An antibody Fv against a Biomphalaria Stn1 C-terminal domain-containing protein

The starting design was an antibody Fv that sat mainly on the C-terminal stretch of its target, a Stn1 C-terminal domain-containing protein from Biomphalaria. All structures and binding effects described here were predicted by evaluating modelled complexes, and none was measured. Residues are numbered sequentially along each chain shown, without an antibody numbering scheme.

Target: MCILMQKDASAKTDDLETAKRDALETLTSVLLHLESSNGCVLSRPGQIFEVIRPGCPLANKVMAIINEACAGGKNAERGCHRLQVEDTLRRSRDYSSVPACVVTYLLDCLETSSDLFMSEPQRYMALQT

Starting design: VH: EVQLLESGGDLIQPGGSLRLSCAASGVTLSDSNMSWVRQAPGKGLEWVSIILIGGKTFYADSVKGRFTISRDNSKNTLYLQMHSLRAEDTAVYYCARGDGNLAMDVWGKGTTVTVSS VL: DIVMTQSPSFLSASVGDRVTITCRASQGINNKLAWYQQKPGKAPKLLIQAADTLQSGVPSRFSGSGSGTEFTLTISSLQPEDFATYYCQQTKVLPLTFGQGTKVEIK

A model of the two together, with the target as the first chain:
Amino acid sequence: MCILMQKDASAKTDDLETAKRDALETLTSVLLHLESSNGCVLSRPGQIFEVIRPGCPLANKVMAIINEACAGGKNAERGCHRLQVEDTLRRSRDYSSVPACVVTYLLDCLETSSDLFMSEPQRYMALQT
Amino acid sequence: EVQLLESGGDLIQPGGSLRLSCAASGVTLSDSNMSWVRQAPGKGLEWVSIILIGGKTFYADSVKGRFTISRDNSKNTLYLQMHSLRAEDTAVYYCARGDGNLAMDVWGKGTTVTVSS
Amino acid sequence: DIVMTQSPSFLSASVGDRVTITCRASQGINNKLAWYQQKPGKAPKLLIQAADTLQSGVPSRFSGSGSGTEFTLTISSLQPEDFATYYCQQTKVLPLTFGQGTKVEIK
């Protein structure tokens, strides 16, 4: 789920339009603060805020990273380290600037929902159903 | 109704080997996370090993390298192969089904392993 | 490894009493905690998973609460059949670990 925040591009300015612009700027500031302090939302291009939860676009990307890392290789049996998730996101086109606190919040959500479990400290695997 | 029934517990000397079985009914074992949990006489519960859906296995440090968890899907049976048994392995051994949260919602009745000279 | 510490280790209570057992994790485990009941000579029985989710067939007098590092199991009105040892277990990270148990005896 995403919180969409779009500016009104009206050519006319009056007290109502100024109040709407100020309200949107205040909401954007609150959401940016929530992102940096908690990680439960993620700012996206176009003043879009993505709500971080199981099944959100970032969650689907992270689940794919973890499943790929656990599919093969020498360390696949140990689980995917959090740093590998962060490194892979950093190289991605769409999620190269995700703050660490957002990754922390997301991994916690996916573990709480039982989409993931910790096979070792800071290492994750998908729980299959 | 899901039922788990352990067998194969015995009296054995230190250094010996033993294989425990857990026959399941009412559930397909390959669709569940399955654990072995043991309880020494008069003591608490200790997790021993798990085999996940998909076949990955994990072990407690106290048994790693000596015990092997496996399952035979054609017989719907879970196994614990034990080698190099020690006195501290003496316990009742339970097989248990894990749910999606790895809590153990179905338990067998247990089988007793005694390691003594 | 996450150490699970139960308190008290032993308690004696009367039928009808409200009983509270606590379980502390050595580090945060979110809501990944289960409670089990074990009667003498029997296998454990799952009462509660995910800290507060009561299992089907478990009497409603049992409840769980807590998150993070502090958890409680409450029996609102103790019955004679509740004589047992109770264990908590963390399910957040391997190795899965249990508390040392709380033995409940009825006066």

At one end of the site, light-chain N30, K32 and K92 made polar contacts around a target helix carrying D108, E111 and T112, while heavy-chain N101 hydrogen-bonded to nearby S114. In the middle, heavy-chain L52, F58 and L102 gathered around target F117, and light-chain V93 and L94 lay along the same strand, with L94 bonded backbone to backbone with M118. At the other end, heavy-chain I53 rested against the target's tail at Q128 and T129.

The first mutant combined light-chain N30R and K32F in CDR-L1 and was classified by the model as affinity-enhancing. N30 had hydrogen-bonded to target D108, whereas the arginine lay against D108, bonded to its backbone and formed salt bridges with D108 and E111. F32 gave up the lysine's hydrogen bonds to E111, T112 and S114 and leaned on E111 instead. The Fv shifted, losing the contacts of heavy-chain I53 with T129 and N101 with S114. A long cation plausibly suited this acidic helix, although the credit could not be divided between the substitutions. Both were carried forward in the current lead.

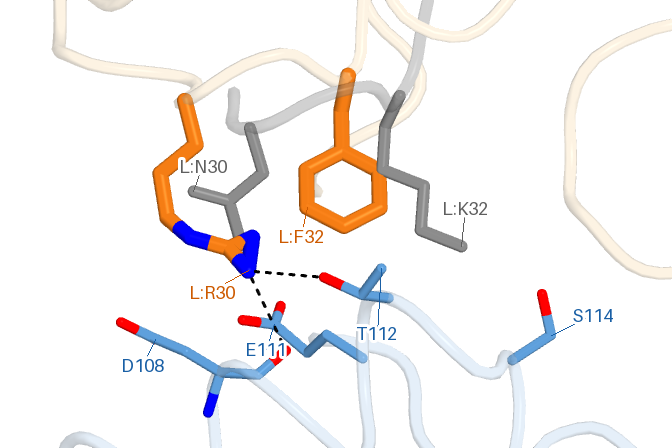
Light-chain N30R and K32F beside target D108, E111, T112 and S114, with old side chains in gray, new ones in orange and target residues in blue. Throughout, dashed lines are the polar contacts of just the one model drawn; the text follows the consensus of the predictions, so the two can differ.

After heavy-chain L52V and light-chain V93L, predicted binding moved downward from the current lead. V52 in CDR-H2 still met target F117, and L93 in CDR-L3 added P121 to the valine's contacts with M118 and E120. The pose shifted, but the contacts offered no clear explanation for the loss. Neither substitution was kept.

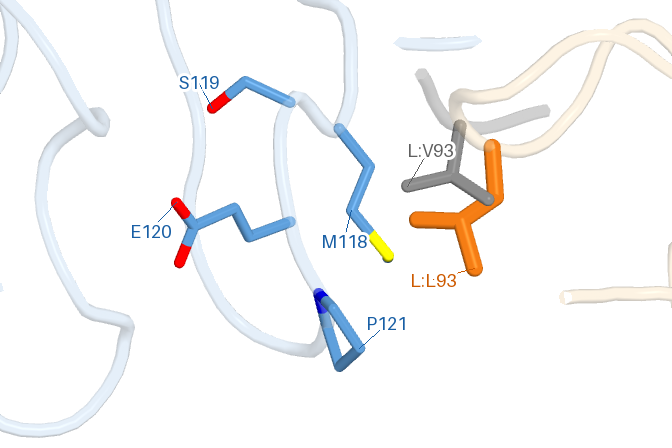
Light-chain V93L near target M118, S119, E120 and P121.

With heavy-chain N101Q and L102F in CDR-H3, the Fv was expected to outbind the current lead. N101 had only grazed target S114 and L127, but the longer glutamine hydrogen-bonded to the T112 backbone. Position 102, by then in contact only with F117, spanned F117 and L127 as a phenylalanine, which probably covered that hydrophobic surface more fully. With a shift in pose, light-chain V93 also reached P121 and L94 reached S119. This pair joined the lead.

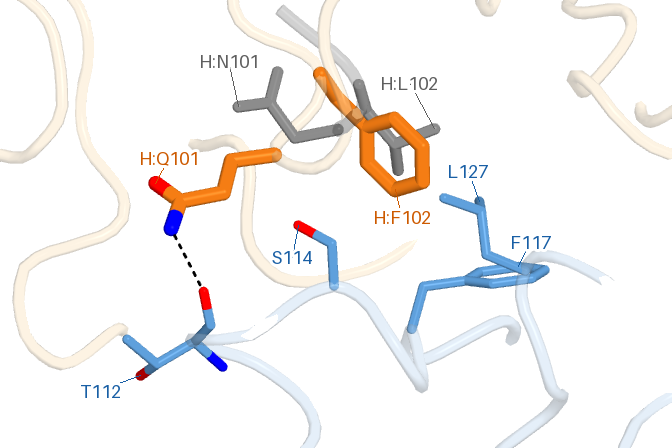
Heavy-chain N101Q and L102F with target T112, S114, F117 and L127.

The computed consequence of heavy-chain G54D and G98L was strengthened binding. Position 54 in CDR-H2 went from brushing target L127 to brushing Q128, and position 98 in CDR-H3 had no consistent contact in either form. Elsewhere in the heavy chain, N33 gained a hydrogen bond to the Q128 backbone and I53 recovered T129, while K56 lost a bond to the A76 backbone. The effect was presumably indirect, perhaps because replacing glycines restrained the loops. Both substitutions entered the current lead.

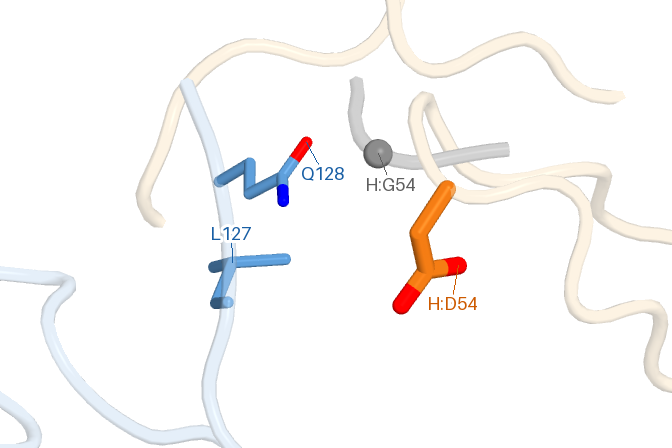
Heavy-chain G54D next to target L127 and Q128.

For heavy-chain S32N and A103V, the prediction was parity with the current lead. Neither position, in CDR-H1 and CDR-H3 respectively, engaged the target consistently before or after. Heavy-chain Q101 gained hydrogen bonds to S114 and the E111 backbone, and N33 lost its bond to Q128. These changes may have cancelled out, and the lead stayed as it was.

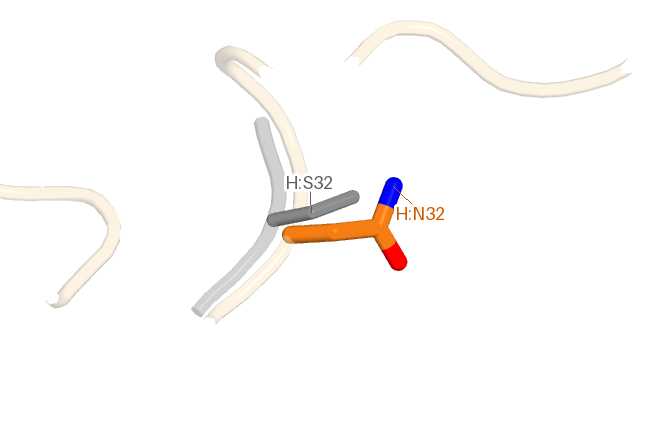
Heavy-chain S32N, with no target residue near enough to be drawn.

The model classed heavy-chain I53Y with F102H as strongly affinity-reducing. Y53 exchanged the isoleucine's T129 contact for L127, stayed against Q128 and bonded to its backbone, while heavy-chain N33 lost its bond there. H102 kept the phenylalanine's neighbours, F117 and L127, but offered them a more polar ring. Heavy-chain F58 traded F117 for S119, and light-chain L94 picked up F117 but lost its backbone bond to M118. That rearrangement suggested a poorer fit at the hydrophobic centre, and the mutant was dropped.

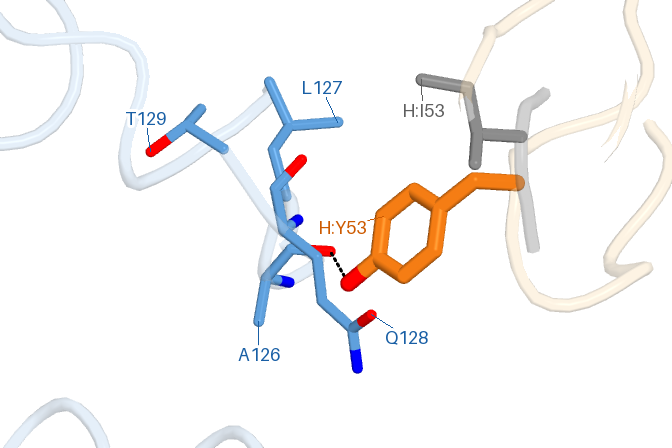
Heavy-chain I53Y alongside target A126, L127, Q128 and T129.

Modelled binding fell far below the current lead after heavy-chain I53T and G100M. T53 replaced the isoleucine's packing against target Q128 and T129 with a hydrogen bond to the Q128 backbone. Heavy-chain N33 again lost its bond, though D54 settled against Q128. M100 in CDR-H3 preserved the glycine's backbone bond to S114 and added contacts with S114 and L127. The isoleucine's fit may have been missed, or the loop may have needed glycine's conformational freedom. Neither change was retained.

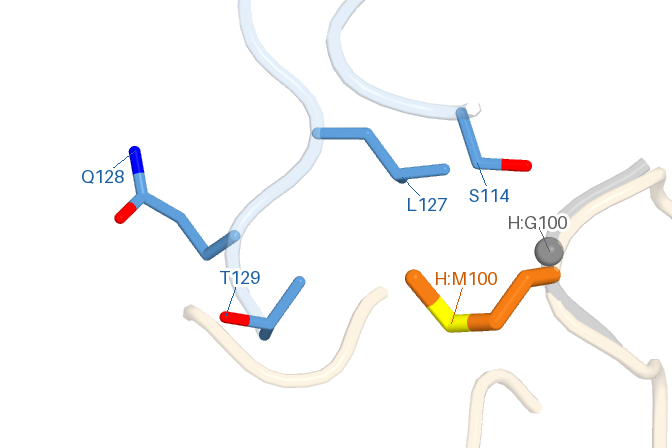
Heavy-chain G100M among target S114, L127, Q128 and T129.

An Fv carrying heavy-chain G100D and light-chain R30E was predicted to underperform the current lead by a wide margin. It could not be placed reliably, so its contacts were unknown. In the lead, G100 bonded to target S114 through its backbone, and R30 paired with D108 and E111 and also hydrogen-bonded to T112. A glutamate facing those carboxylates would probably be repelled, although losing the glycine might also have contributed. The lead was unchanged.

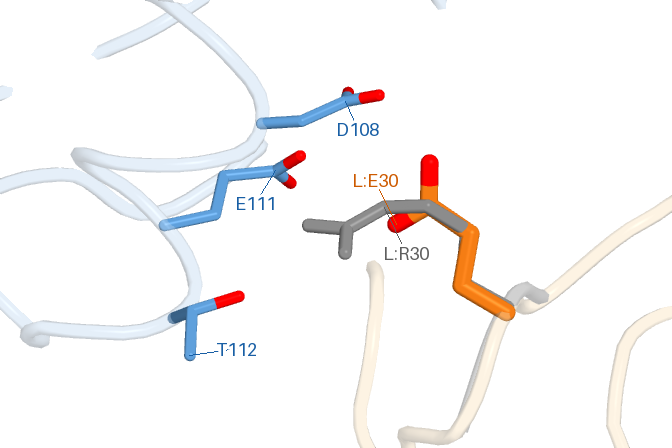
Light-chain R30E overlaid on the earlier design's pose, beside target D108, E111 and T112.

Heavy-chain D99H and Q101K, both in CDR-H3, left predicted binding about level with the current lead. Position 99 made no stable contact as either residue. In place of the glutamine's bond to target T112, K101 formed a salt bridge with E111, bonded to S114 through its backbone and touched F117. Light-chain F32 gained T112, but light-chain V93 lost P121 and heavy-chain F102 lost L127. The new charge pair may simply have offset the lost contacts, and the mutant was not adopted.

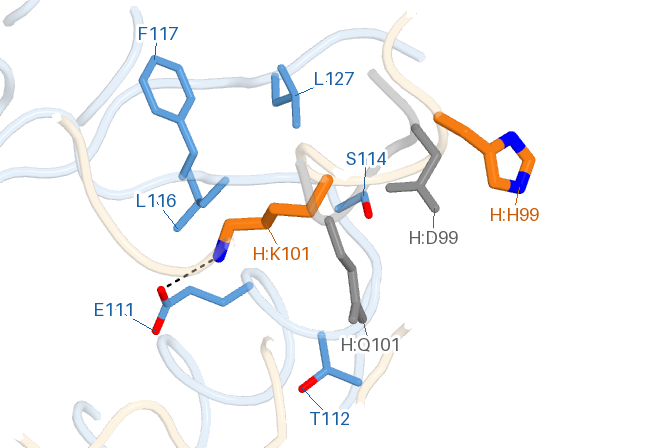
Heavy-chain Q101K and D99H with target E111, T112, S114, L116, F117 and L127.

Heavy-chain Q101L with light-chain V93I gave a computed loss in binding relative to the current lead. L101 rested against target T112 but could not make the glutamine's hydrogen bond, and I93 kept M118 and E120 while losing P121. The heavy-chain N33 bond to Q128 and the light-chain L94 contact with S119 also disappeared. Position 101 may have preferred a long polar side chain. Equally, both mutants that enlarged V93 had done worse, so the cause remained open. The pair was set aside.

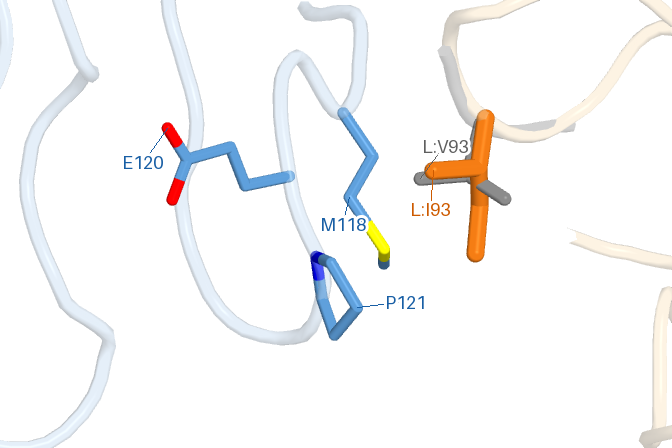
Light-chain V93I facing target M118, E120 and P121.

Heavy-chain F102Y with light-chain L94Y was classified as sharply reducing predicted affinity. The Fv adopted a different pose altogether. Y102 left target F117 and L127 for P45 and G46. Y94 abandoned M118 and S119 to lie against G46 and Q47, with a backbone hydrogen bond to Q47. The original site perhaps could not accommodate the added bulk or hydroxyl groups, and the mutant was discarded.

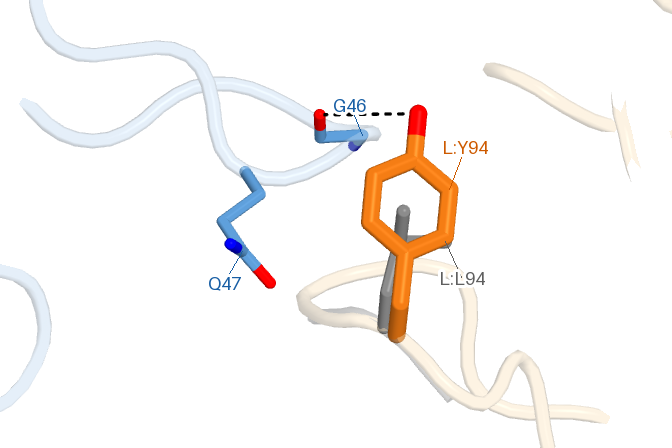
Light-chain L94Y near target G46 and Q47, with the earlier binder overlaid on the new pose.

After light-chain R30K and F32W, expected binding dropped steeply from the current lead, and the model settled on no dependable arrangement. Lysine kept the charge but lacked the guanidinium group that had helped R30 engage target D108, E111 and T112 together. Tryptophan may also have been too large for the space F32 occupied against E111. Positive charge at position 30 did not by itself secure this end of the interface, and the lead was kept.

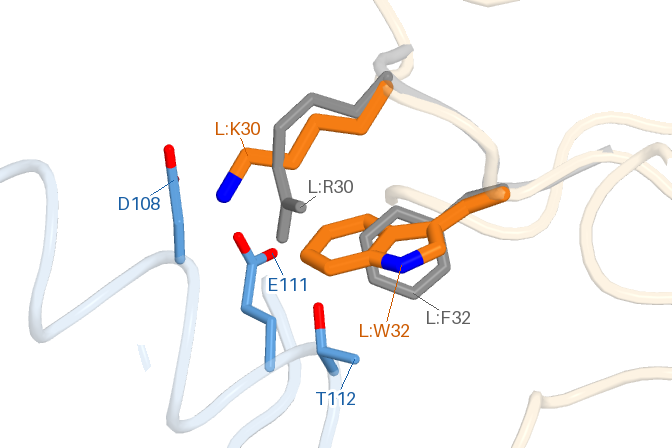
Light-chain R30K and F32W superposed on the earlier design's pose, with target D108, E111 and T112.

With heavy-chain I53L and F58V in CDR-H2, the Fv was predicted to bind far less well than the current lead. Its position on the target was uncertain. Valine would probably be too short to bridge target F117 and M125 as F58 had, and leucine altered the branching of the side chain that had fitted against Q128 and T129. Neither went forward.

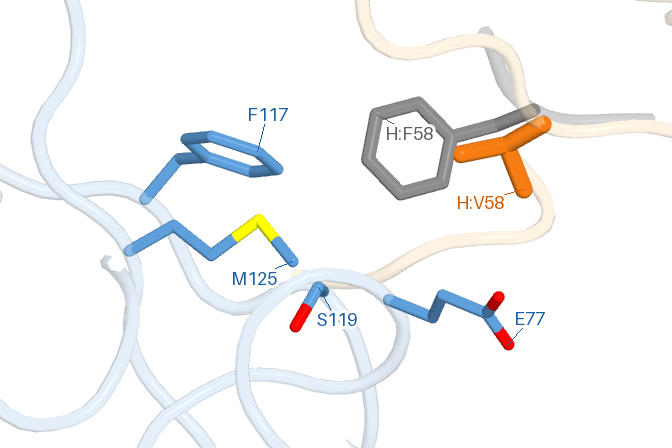
Heavy-chain F58V laid onto the earlier design's pose, near target E77, F117, S119 and M125.

The modelled consequence of heavy-chain F58D and light-chain L94S was greatly weakened binding, again without a trustworthy pose. Aspartate would put a charge where the ring had met target F117 and M125. Serine could in principle preserve the L94 backbone bond to M118, but offered little to replace the leucine against S119. Losing so much nonpolar surface was a likely cause, and the mutant was passed over.

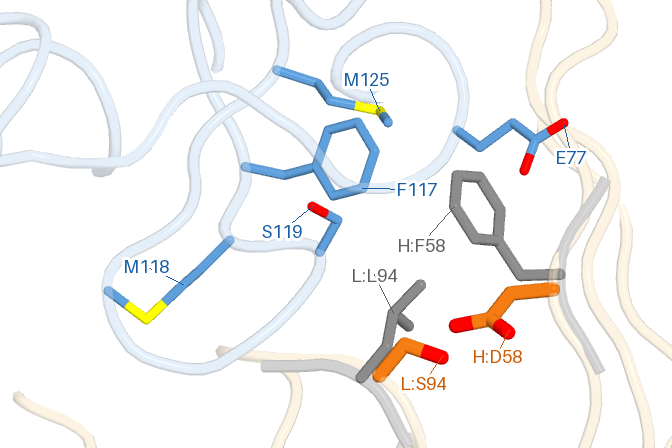
Heavy-chain F58D and light-chain L94S laid onto the earlier design's pose, with target E77, F117, M118, S119 and M125.

For heavy-chain I53L with light-chain L94V, the prediction was a large loss relative to the current lead. No reliable placement emerged. Both substitutions preserved hydrophobicity but changed branching, so shape may have mattered at the target's Q128 and T129, along the M118 and S119 strand, or in both places. I53L had not been tested alone, so the blame could not be assigned, and the lead stood.

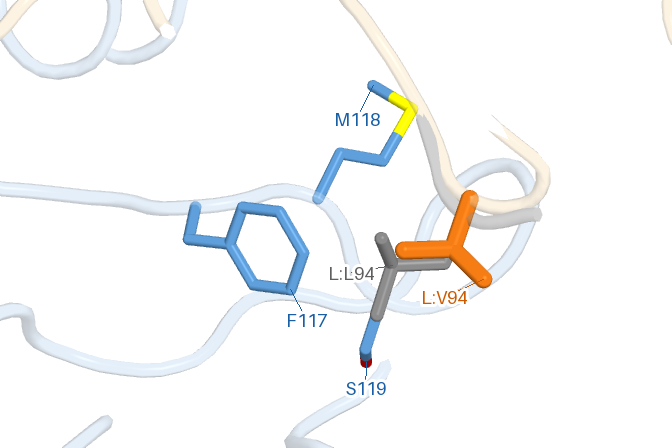
Light-chain L94V beside target F117, M118 and S119.

The best design overall therefore carried light-chain N30R and K32F with heavy-chain G54D, G98L, N101Q and L102F. It was predicted to bind far better than the starting Fv, and its interface was modelled with confidence.

Final design: VH: EVQLLESGGDLIQPGGSLRLSCAASGVTLSDSNMSWVRQAPGKGLEWVSIILIDGKTFYADSVKGRFTISRDNSKNTLYLQMHSLRAEDTAVYYCARLDGQFAMDVWGKGTTVTVSS VL: DIVMTQSPSFLSASVGDRVTITCRASQGIRNFLAWYQQKPGKAPKLLIQAADTLQSGVPSRFSGSGSGTEFTLTISSLQPEDFATYYCQQTKVLPLTFGQGTKVEIK

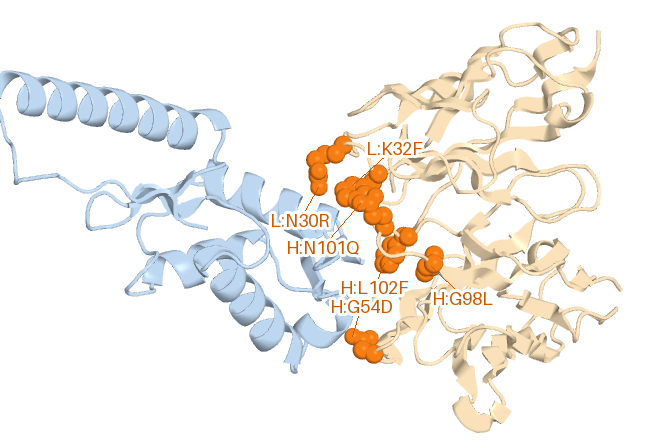
The whole final complex, with the target in pale blue, the binder in pale orange and side chains that differ from the start as orange spheres.

Because every mutant changed a pair of residues, the preferences at single positions remained inferences. At the target's acidic helix, the predictions favored light-chain R30 against D108 and E111, with F32 and K92 also meeting E111. Next to it, they favored glycine at heavy-chain 100 and a long polar residue at 101, either glutamine or possibly lysine. Around target F117, M125 and L127, they favored the nonpolar heavy-chain residues L52, F58 and F102. Light-chain V93 and L94 suited the strand, with the L94 backbone bonded to M118, and heavy-chain I53 suited the tail, with D54 and L98 perhaps helping indirectly.

The predictions argued against an acid facing the helix, polar side chains at the hydrophobic centre and changes of size or branching along the strand and tail. Every mutant that replaced heavy-chain I53, F58, G100 or F102, or light-chain R30 or L94, was predicted to bind far worse than the lead, even when the substitutions looked conservative.